A nanobody against anuran natural cytotoxicity triggering receptor 3

The site on natural cytotoxicity triggering receptor 3 from Anura posed a mixed chemical problem. Aromatic side chains on a strand and a short helix offered nonpolar surface, but arginines and a glutamate lay close by, so a binder had to cover the rings while leaving the charges paired or in water. The structures and binding effects described here, however plausible, were computed and never measured.

Target sequence: MRGLALLLLLGALRGCLLQNIRVSQIPAVSATEGSTVTLQCHYTLSSTEKGTAGWYRWYRHVLGGPEVSNDSGNFMGRVSRAFQNEFINNRSASIQLHRVQISDTGMFICEVTLEPNPQGHGNGTFLTVTADVTES

Starting nanobody, 120 residues: QVQLQESGGGSVQAGGSLRLSCVASGSIGMILRMDWYRQAPGKQRELVAGIYASGITRYGDFVKGRFTISRDNAKNTVYLQMDSLKPEDTAVYYCAAAVSGNLGPPETYWGHGTQVTVSS

Modelled complex:
């Protein structure tokens, strides 16, 4: 029974450790209108660091708010996402926002989900977009 | 698009065994998990078994160790070994896959289902 109990305990510990994810974002970034900005997001796992399957989202304003998507909404056609190898191997959920506009100024939050677990989010990146030519 | 093709269904006597297969093809993006569901007439579709890309498995409570899900990584194929079959297991069995395109939130794809009939 000791061997079986140890195996069950190790399984429980592994599950608990996989529930811990840290998602890191740069707190602030600035860009000039019309440029491309990188919104950095990376995740780390507390124990086991094997490549796993998962996905990620970026939200505008608050967690669960409007999604930052290349396929629809205010950012349609202006978003580039990390590739699968970057997400799996480099732990990157970073995106590039192209042709930034003054109205893009604000908070962007990164959420990372691994299957079956864990899920986490960053503390947000505040993007400031400033006019380029008209101020000079 | 992902296409799912089930096979291995049929009729057996109670206490018998069947092995279901599901092949995923057309693959775009990352398959996060593959599942077997079943639906008997007049009942809601219910999870039978699932396997994540990580290899972690899960089973519906009614399975009670009688069914085993497994997969062949090289063939994008998931299997359901069903042993000690009971008349209550009679249902259409569906393969499902949760697939993330471009690392976005997953969408679920369904096969057409395969009939399993267990006679008393």
């Amino acid at each position: 029974m000791r061997g079986l109990a140890l195996l069950l305990l190790l399984g429980a510990l592994r599950g608990c450790l996989l529930q811990n994810i840290r998602v890191s974002q740069i707190p602030a970034v600035s860009a000039t209108e019309g440029s491309t900005v990188t919104l950095q997001c990376h995740y780390t796992l507390s124990s086991t660091e094997k490549g796993t399957a998962g996905w990620y989202r970026w939200y505008r304003h608050v967690l669960g708010g409007p999604e930052v998507s290349n396929d629809s909404g205010n950012f349609m056609g202006r978003v580039s996402r990390a590739f699968q190898n970057e997400f799996i191997n480099n732990r990157s959920a970073s995106i590039q926002l192209h042709r930034v506009q003054i109205s893009d100024t604000g908070m962007f939050i990164c959420e990372v989900t691994l299957e079956p677990n864990p899920q986490g989010h960053g503390n947000g990146t505040f993007l400031t977009v400033t006019a380029d030519v008209t101020e000079s | 698009q992902v296409q799912l093709q089930e096979s291995g269904g049929g009729s057996v006597q109670a206490g018998g065994s069947l092995r279901l297969s599901c092949v995923a093809s057309g693959s775009i993006g990352m398959i996060l998990r593959m599942d077997w569901y079943r639906q008997a007439p007049g009942k809601q579709r219910e999870l039978v078994a699932g396997i994540y890309a990580s290899g972690i498995t899960r089973y519906g409570d009614f399975v009670k160790g009688r069914f085993t899900i497994s997969r062949d990584n090289a063939k994008n194929t998931v299997y359901l070994q069903m042993d000690s079959l009971k008349p209550e297991d009679t249902a259409v069995y569906y393969c499902a896959a949760a697939v993330s395109g471009n690392l976005g939130p997953p969408e679920t794809y369904w096969g057409h289902g395969t009939q399993v009939t267990v006679s008393s």

Numbering ran sequentially along each chain, without an antibody scheme. In the binder's CDR1, M30 rested against target A53 and Q84, L32 covered target A53, G54, W55 and E115, and R33 formed a salt bridge with that glutamate. In CDR2, Y52 and I56 met the target loop around P116. CDR3 residues N102 to P106 ran beside the target strand carrying W55, Y56 and R57. Each step made one or more replacements in the best binder so far, called the reference.

The first step was G104S in CDR3, where the glycine only grazed target W55, Y56 and R81. Predicted binding was unchanged, and the reference stayed. Serine remained in marginal contact with W55 and R81, which suggested room for a small side chain but little for its hydroxyl to do.

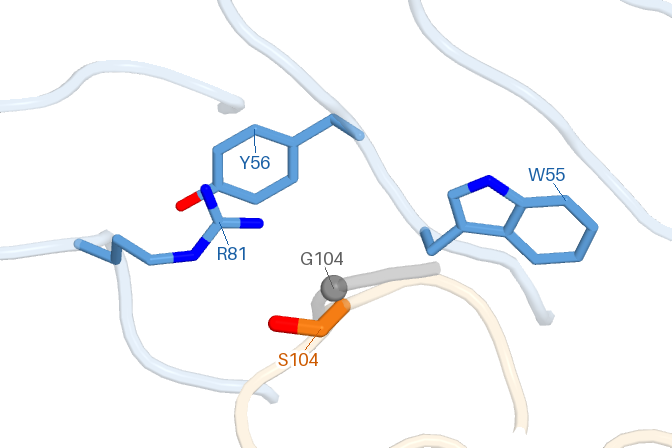
G104S beside target W55, Y56 and R81, with the old side chain gray, the new one orange and target residues blue. The close-ups each come from a single predicted structure, whose polar contacts are dashed; the discussion ignores those that don't recur across predictions.

G104D put a negative charge at the same lightly engaged position. The modelled interaction was about as strong as before, so glycine was retained. The aspartate formed a salt bridge with target R81 but also approached target D71, and the attraction and repulsion may have cancelled.

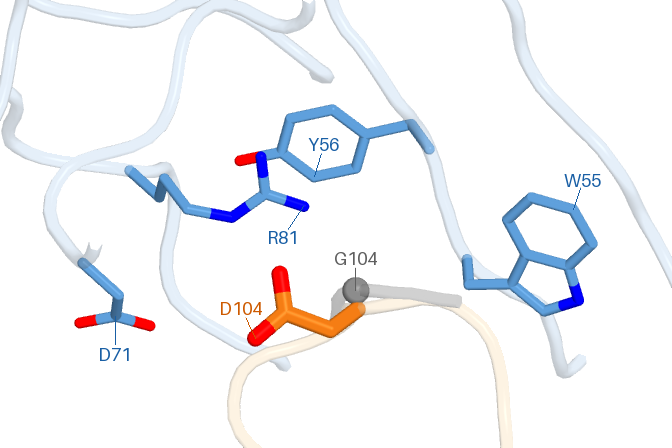
G104D with target W55, Y56, D71 and R81.

Next came L32K/S100E/G104K. Binder L32 had covered target A53 to W55 and E115, while S100 in CDR3 brushed target G54 and W55, and G104 made its glancing contacts. Predicted affinity decreased sharply, and the set was dropped. The variant could not be placed reliably on the target. Burying a lysine in place of leucine was a plausible cost, but the three new charges were not tested separately.

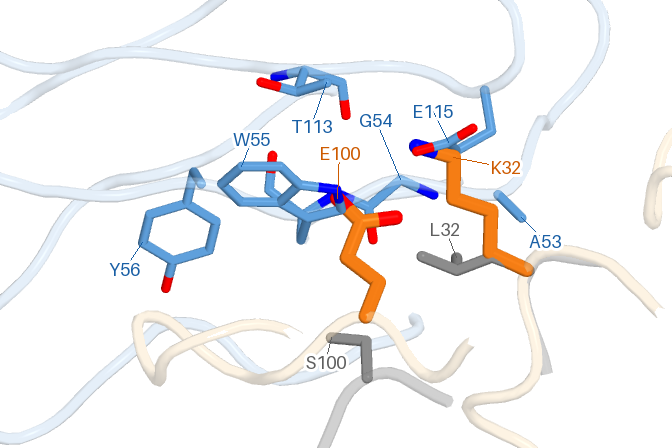
L32K and S100E laid onto the reference pose, near target A53, G54, W55 and E115.

P105R replaced a CDR3 proline that lay against target W55 and R57. There was no clear predicted gain or loss, and proline stayed. Arginine preserved the packing on W55 while bringing its charge near R57. The tryptophan contact apparently did not require a proline ring.

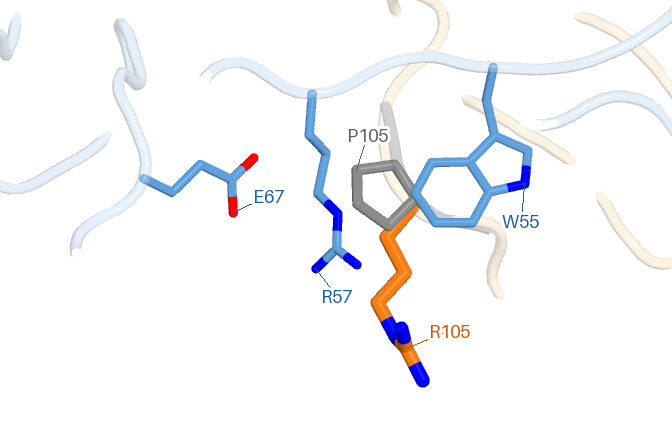
P105R with target W55, R57 and E67.

L103V shortened a CDR3 residue nestled against target Y56, Q84 and F87, whose backbone made hydrogen bonds to target R81 and the backbone of Y56. Predicted affinity increased, and this variant became the reference. Valine kept those interactions and added packing against target F83. The more compact side chain may have seated more easily among the aromatic rings.

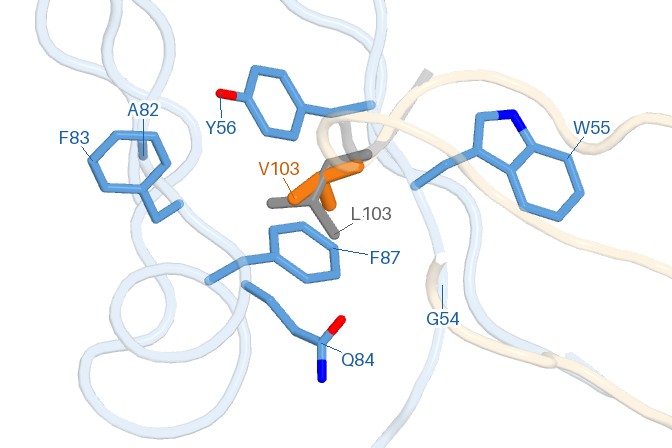
L103V among target Y56, F83, Q84 and F87.

P105V returned to the binder proline resting on target W55 and R57. Predicted binding held level, and the replacement was not adopted. Valine touched both of the same residues, again suggesting that several side chain shapes could supply this contact.

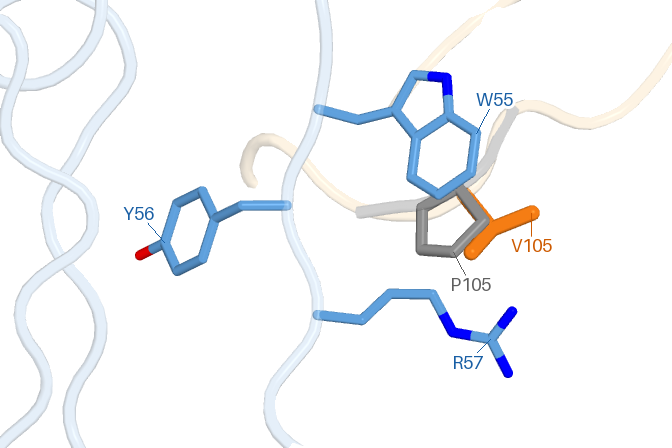
P105V beside target W55, Y56 and R57.

Y52F/S100N/G104P altered the CDR2 tyrosine lying on target E115 and P116, together with two CDR3 residues that skimmed target W55 and its neighbours. The modelled interaction got much weaker, and the reference stood. F52 kept the tyrosine's contacts, N100 hydrogen bonded to the backbone of target G54, P104 met target W55, R57 and R81, and binder V103 reached target D71. However, V103 lost its backbone bond with target Y56, binder N102 lost its backbone bond to target R81, and binder L32 left target E115. Proline's restricted backbone may have bent the loop out of register, although no replacement was isolated.

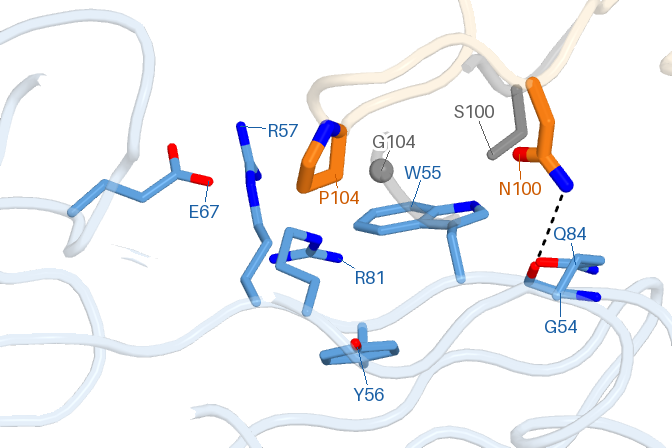
G104P and S100N with target G54, W55, Y56, R57 and R81.

V103A trimmed the binder valine that sat against target Y56, F83, Q84 and F87. Predicted affinity was about the same, and valine was retained. Alanine gave up F83 but kept its backbone bonds and added one to Q84, while binder N102 lost its bond to target R81. Since alanine matched valine without touching F83, the earlier advantage over leucine may have owed more to reduced bulk than to that contact.

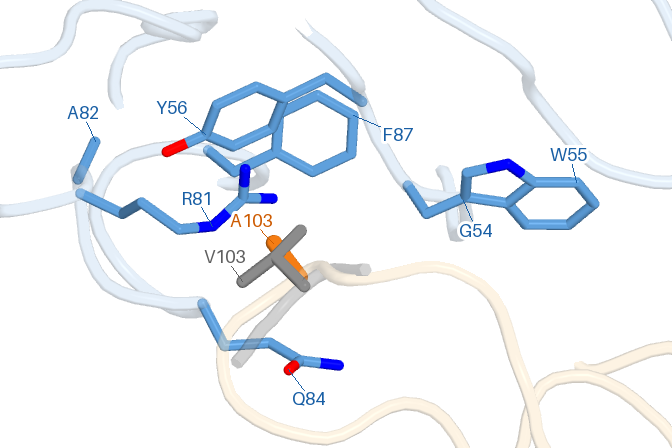
V103A with target Y56, R81, Q84 and F87.

G104R placed a long cationic side chain where glycine had lightly touched target W55, Y56 and R81. Predicted binding was unchanged, as was the reference. Arginine paired with target D71 and lay along R81 despite their like charges, and binder V103 picked up W55. This mirrored the aspartate result: either charge seemed to find both a partner and an opponent here.

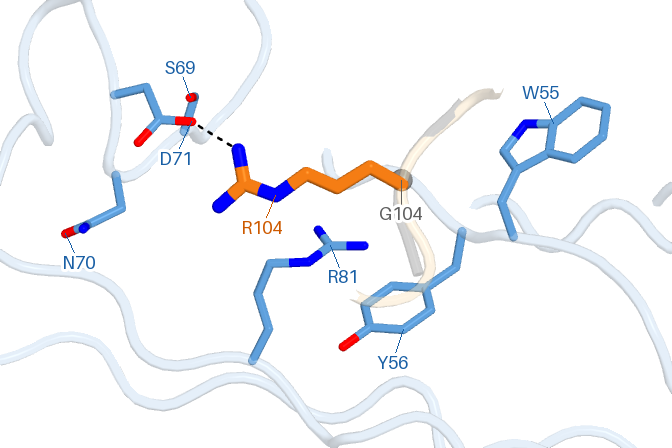
G104R near target W55, Y56, D71 and R81.

L32Y/N102Y/V103Y introduced tyrosines at three binder positions. L32 had covered target A53 to W55 and E115, N102 had bonded through its backbone to target R81, and V103 had occupied the patch around target Y56 and F87. The result was a large predicted loss, and the set was discarded. No dependable binding geometry emerged. The rings may have crowded closely fitted positions, though the responsible replacement could not be identified.

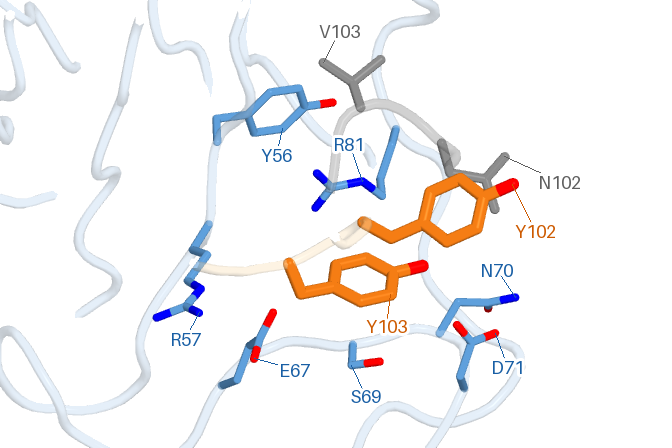
V103Y and N102Y laid onto the reference pose, with target Y56, R57, D71 and R81.

M30F exchanged the CDR1 methionine that rested on target A53 and Q84. The modelled interaction got stronger, and F30 joined V103 in the reference. Phenylalanine held both contacts and also reached I88 on the target helix. Its broad, rigid ring probably covered this surface better than the flexible methionine did.

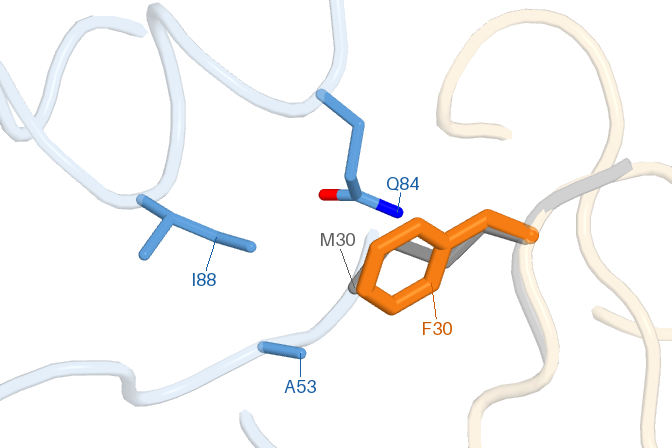
M30F with target A53, Q84 and I88, the old binder laid onto the new pose.

R58L removed a CDR2 arginine that had no consistent contact with the target. Predicted binding was reduced, so arginine stayed. Leucine found no lasting partner either, but the salt bridge between binder R33 and target E115 disappeared. R58 may have supported that pairing indirectly, by a route the contacts did not reveal.

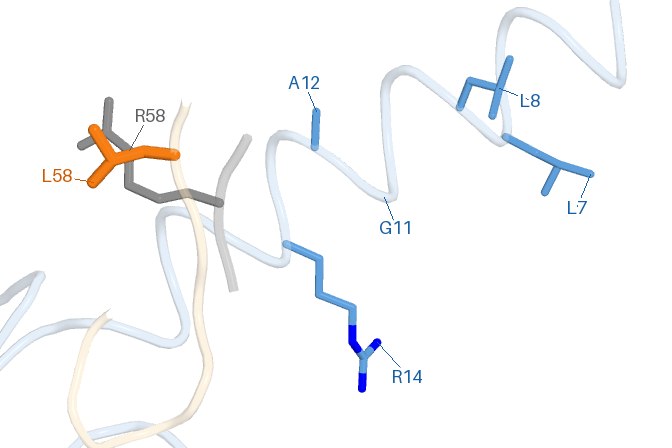
R58L with target L7, L8, G11, A12 and R14.

P106W enlarged the CDR3 proline lying against target W55. Predicted affinity decreased greatly, and the replacement was rejected. The variant had no well-defined position on the target. The proline may have provided both a close fit to the tryptophan and a backbone constraint that shaped CDR3.

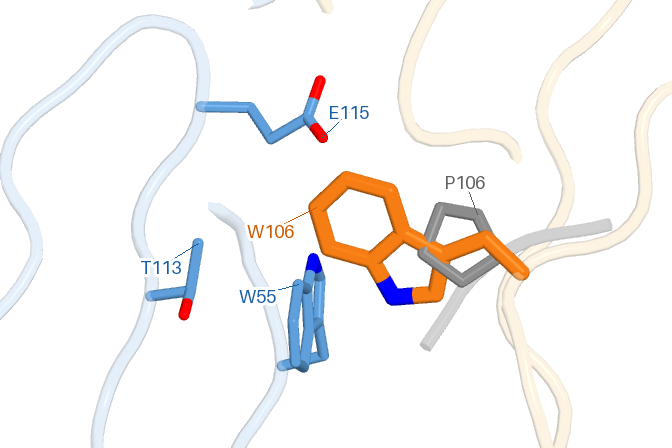
P106W laid onto the reference pose, beside target W55, T113 and E115.

F30M/G101F/V103L restored two starting residues and added a ring at CDR3 G101, which had no regular target partner. F30 had touched target A53, Q84 and I88, and V103 had met target W55, Y56, F83, Q84 and F87. The modelled interaction got weaker, and the reference was kept. Methionine reached the same residues as F30, leucine lacked only W55, and F101 made no stable contact. Undoing two earlier gains was the likely cause, perhaps through poorer fit, although an effect of F101 could not be excluded.

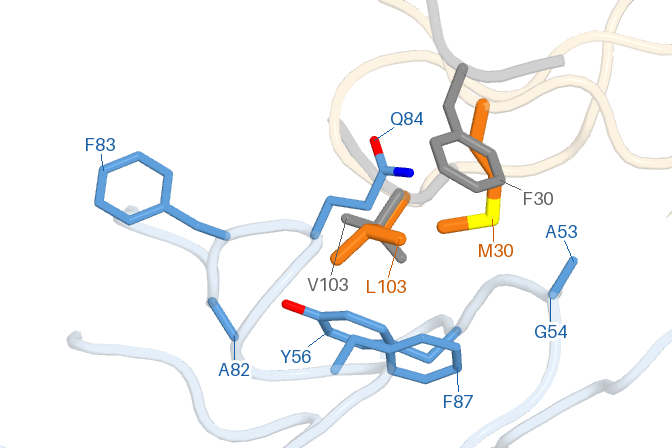
V103L and F30M with target A53, Y56, F83, Q84 and F87.

R33Y/A53P/V103L involved all three binder loops. R33 had paired with target E115, the binder's A53 in CDR2 had grazed the target's A53, and V103 had sat in the aromatic patch. Predicted binding was severely reduced, and none of the replacements was kept. The complex could not be modelled with confidence. Tyrosine could not supply the salt bridge, a plausible cost, but the new proline and the bulkier leucine may also have contributed.

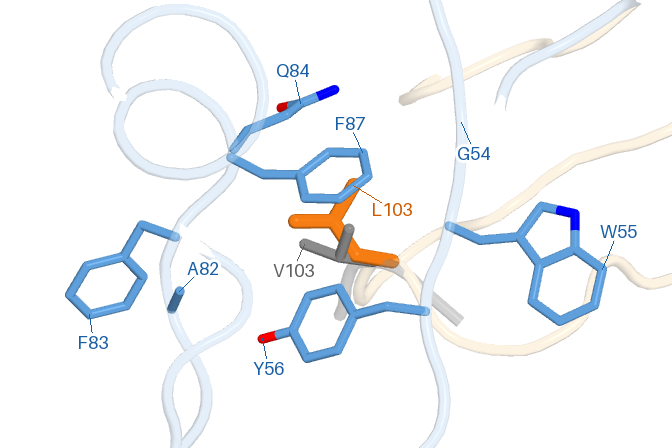
V103L with target W55, Y56, F83, Q84 and F87.

P106I put a branched aliphatic residue in place of the binder proline on target W55. A large predicted loss followed, and proline stayed. As with tryptophan, no reliable placement was found. Two quite different hydrophobic residues had now fared alike, which pointed to proline's particular shape or backbone restraint as the feature that mattered.

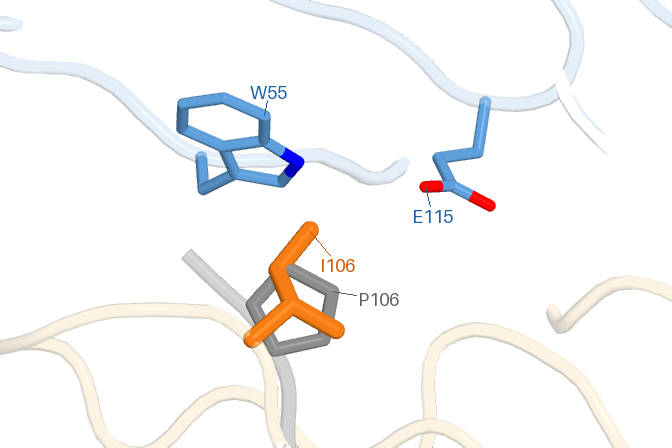
P106I laid onto the reference pose, near target W55 and E115.

S54T/G104M/E107K changed three peripheral binder residues. S54 in CDR2 had brushed target G51 and E115, G104 had skimmed target W55, Y56 and R81, and E107 in CDR3 had no persistent contact. Predicted binding was improved, and the variant became the reference. T54 settled against target T52 and M104 lay along target R81, while K107 remained without a partner. Added packing from two uncharged side chains could explain the gain, but the charge reversal might also have mattered, and their shares were not separated.

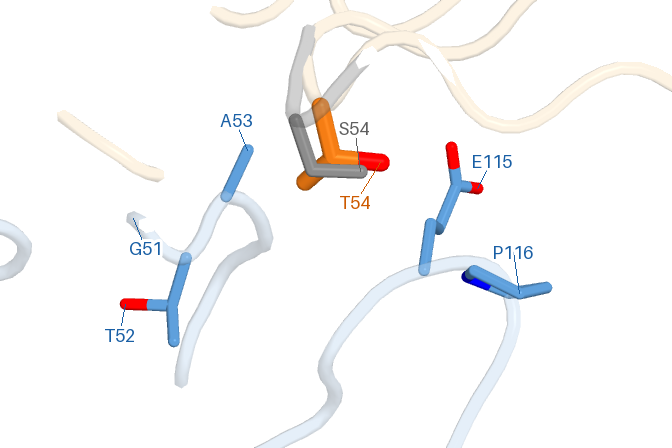
S54T with target G51, T52, A53, E115 and P116.

The best design overall carried M30F/S54T/L103V/G104M/E107K. Its interface was modelled with confidence, and its predicted binding was greatly improved over the start.

Final sequence: QVQLQESGGGSVQAGGSLRLSCVASGSIGFILRMDWYRQAPGKQRELVAGIYATGITRYGDFVKGRFTISRDNAKNTVYLQMDSLKPEDTAVYYCAAAVSGNVMPPKTYWGHGTQVTVSS

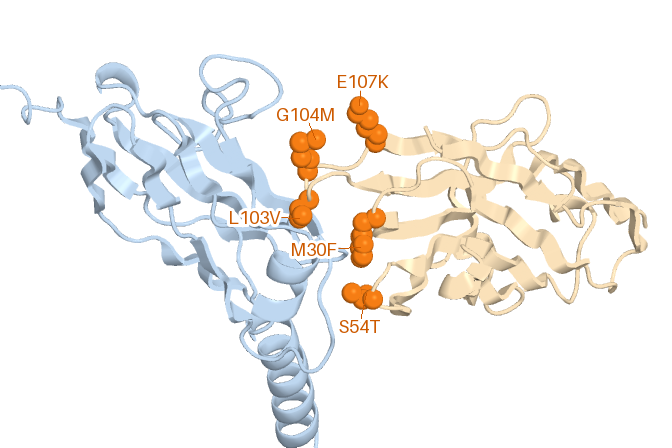
The final complex, with the target pale blue, the binder pale orange and side chains that differ from the start as orange spheres.

The predictions favored a binder whose CDR3 backbone bonded to target Y56 and R81, with a compact nonpolar residue at binder position 103, valine or about equally alanine, and proline at 106 against target W55. In CDR1 they favored phenylalanine at 30, reaching the target helix, alongside the retained L32 and the R33 salt bridge to target E115. Binder Y52 and I56 continued to cover target P116, and binder R58 was worth keeping despite having no steady contact. Binder position 105 accepted valine or arginine, and 104 accepted either charge without benefit, while methionine at 104, threonine at 54 and lysine at 107 were supported only as a set. The predictions argued against replacing binder P106, and against combinations that put charges or large rings into the closely packed positions, removed the salt bridge, or broke the CDR3 backbone bonds, even when new contacts formed in exchange.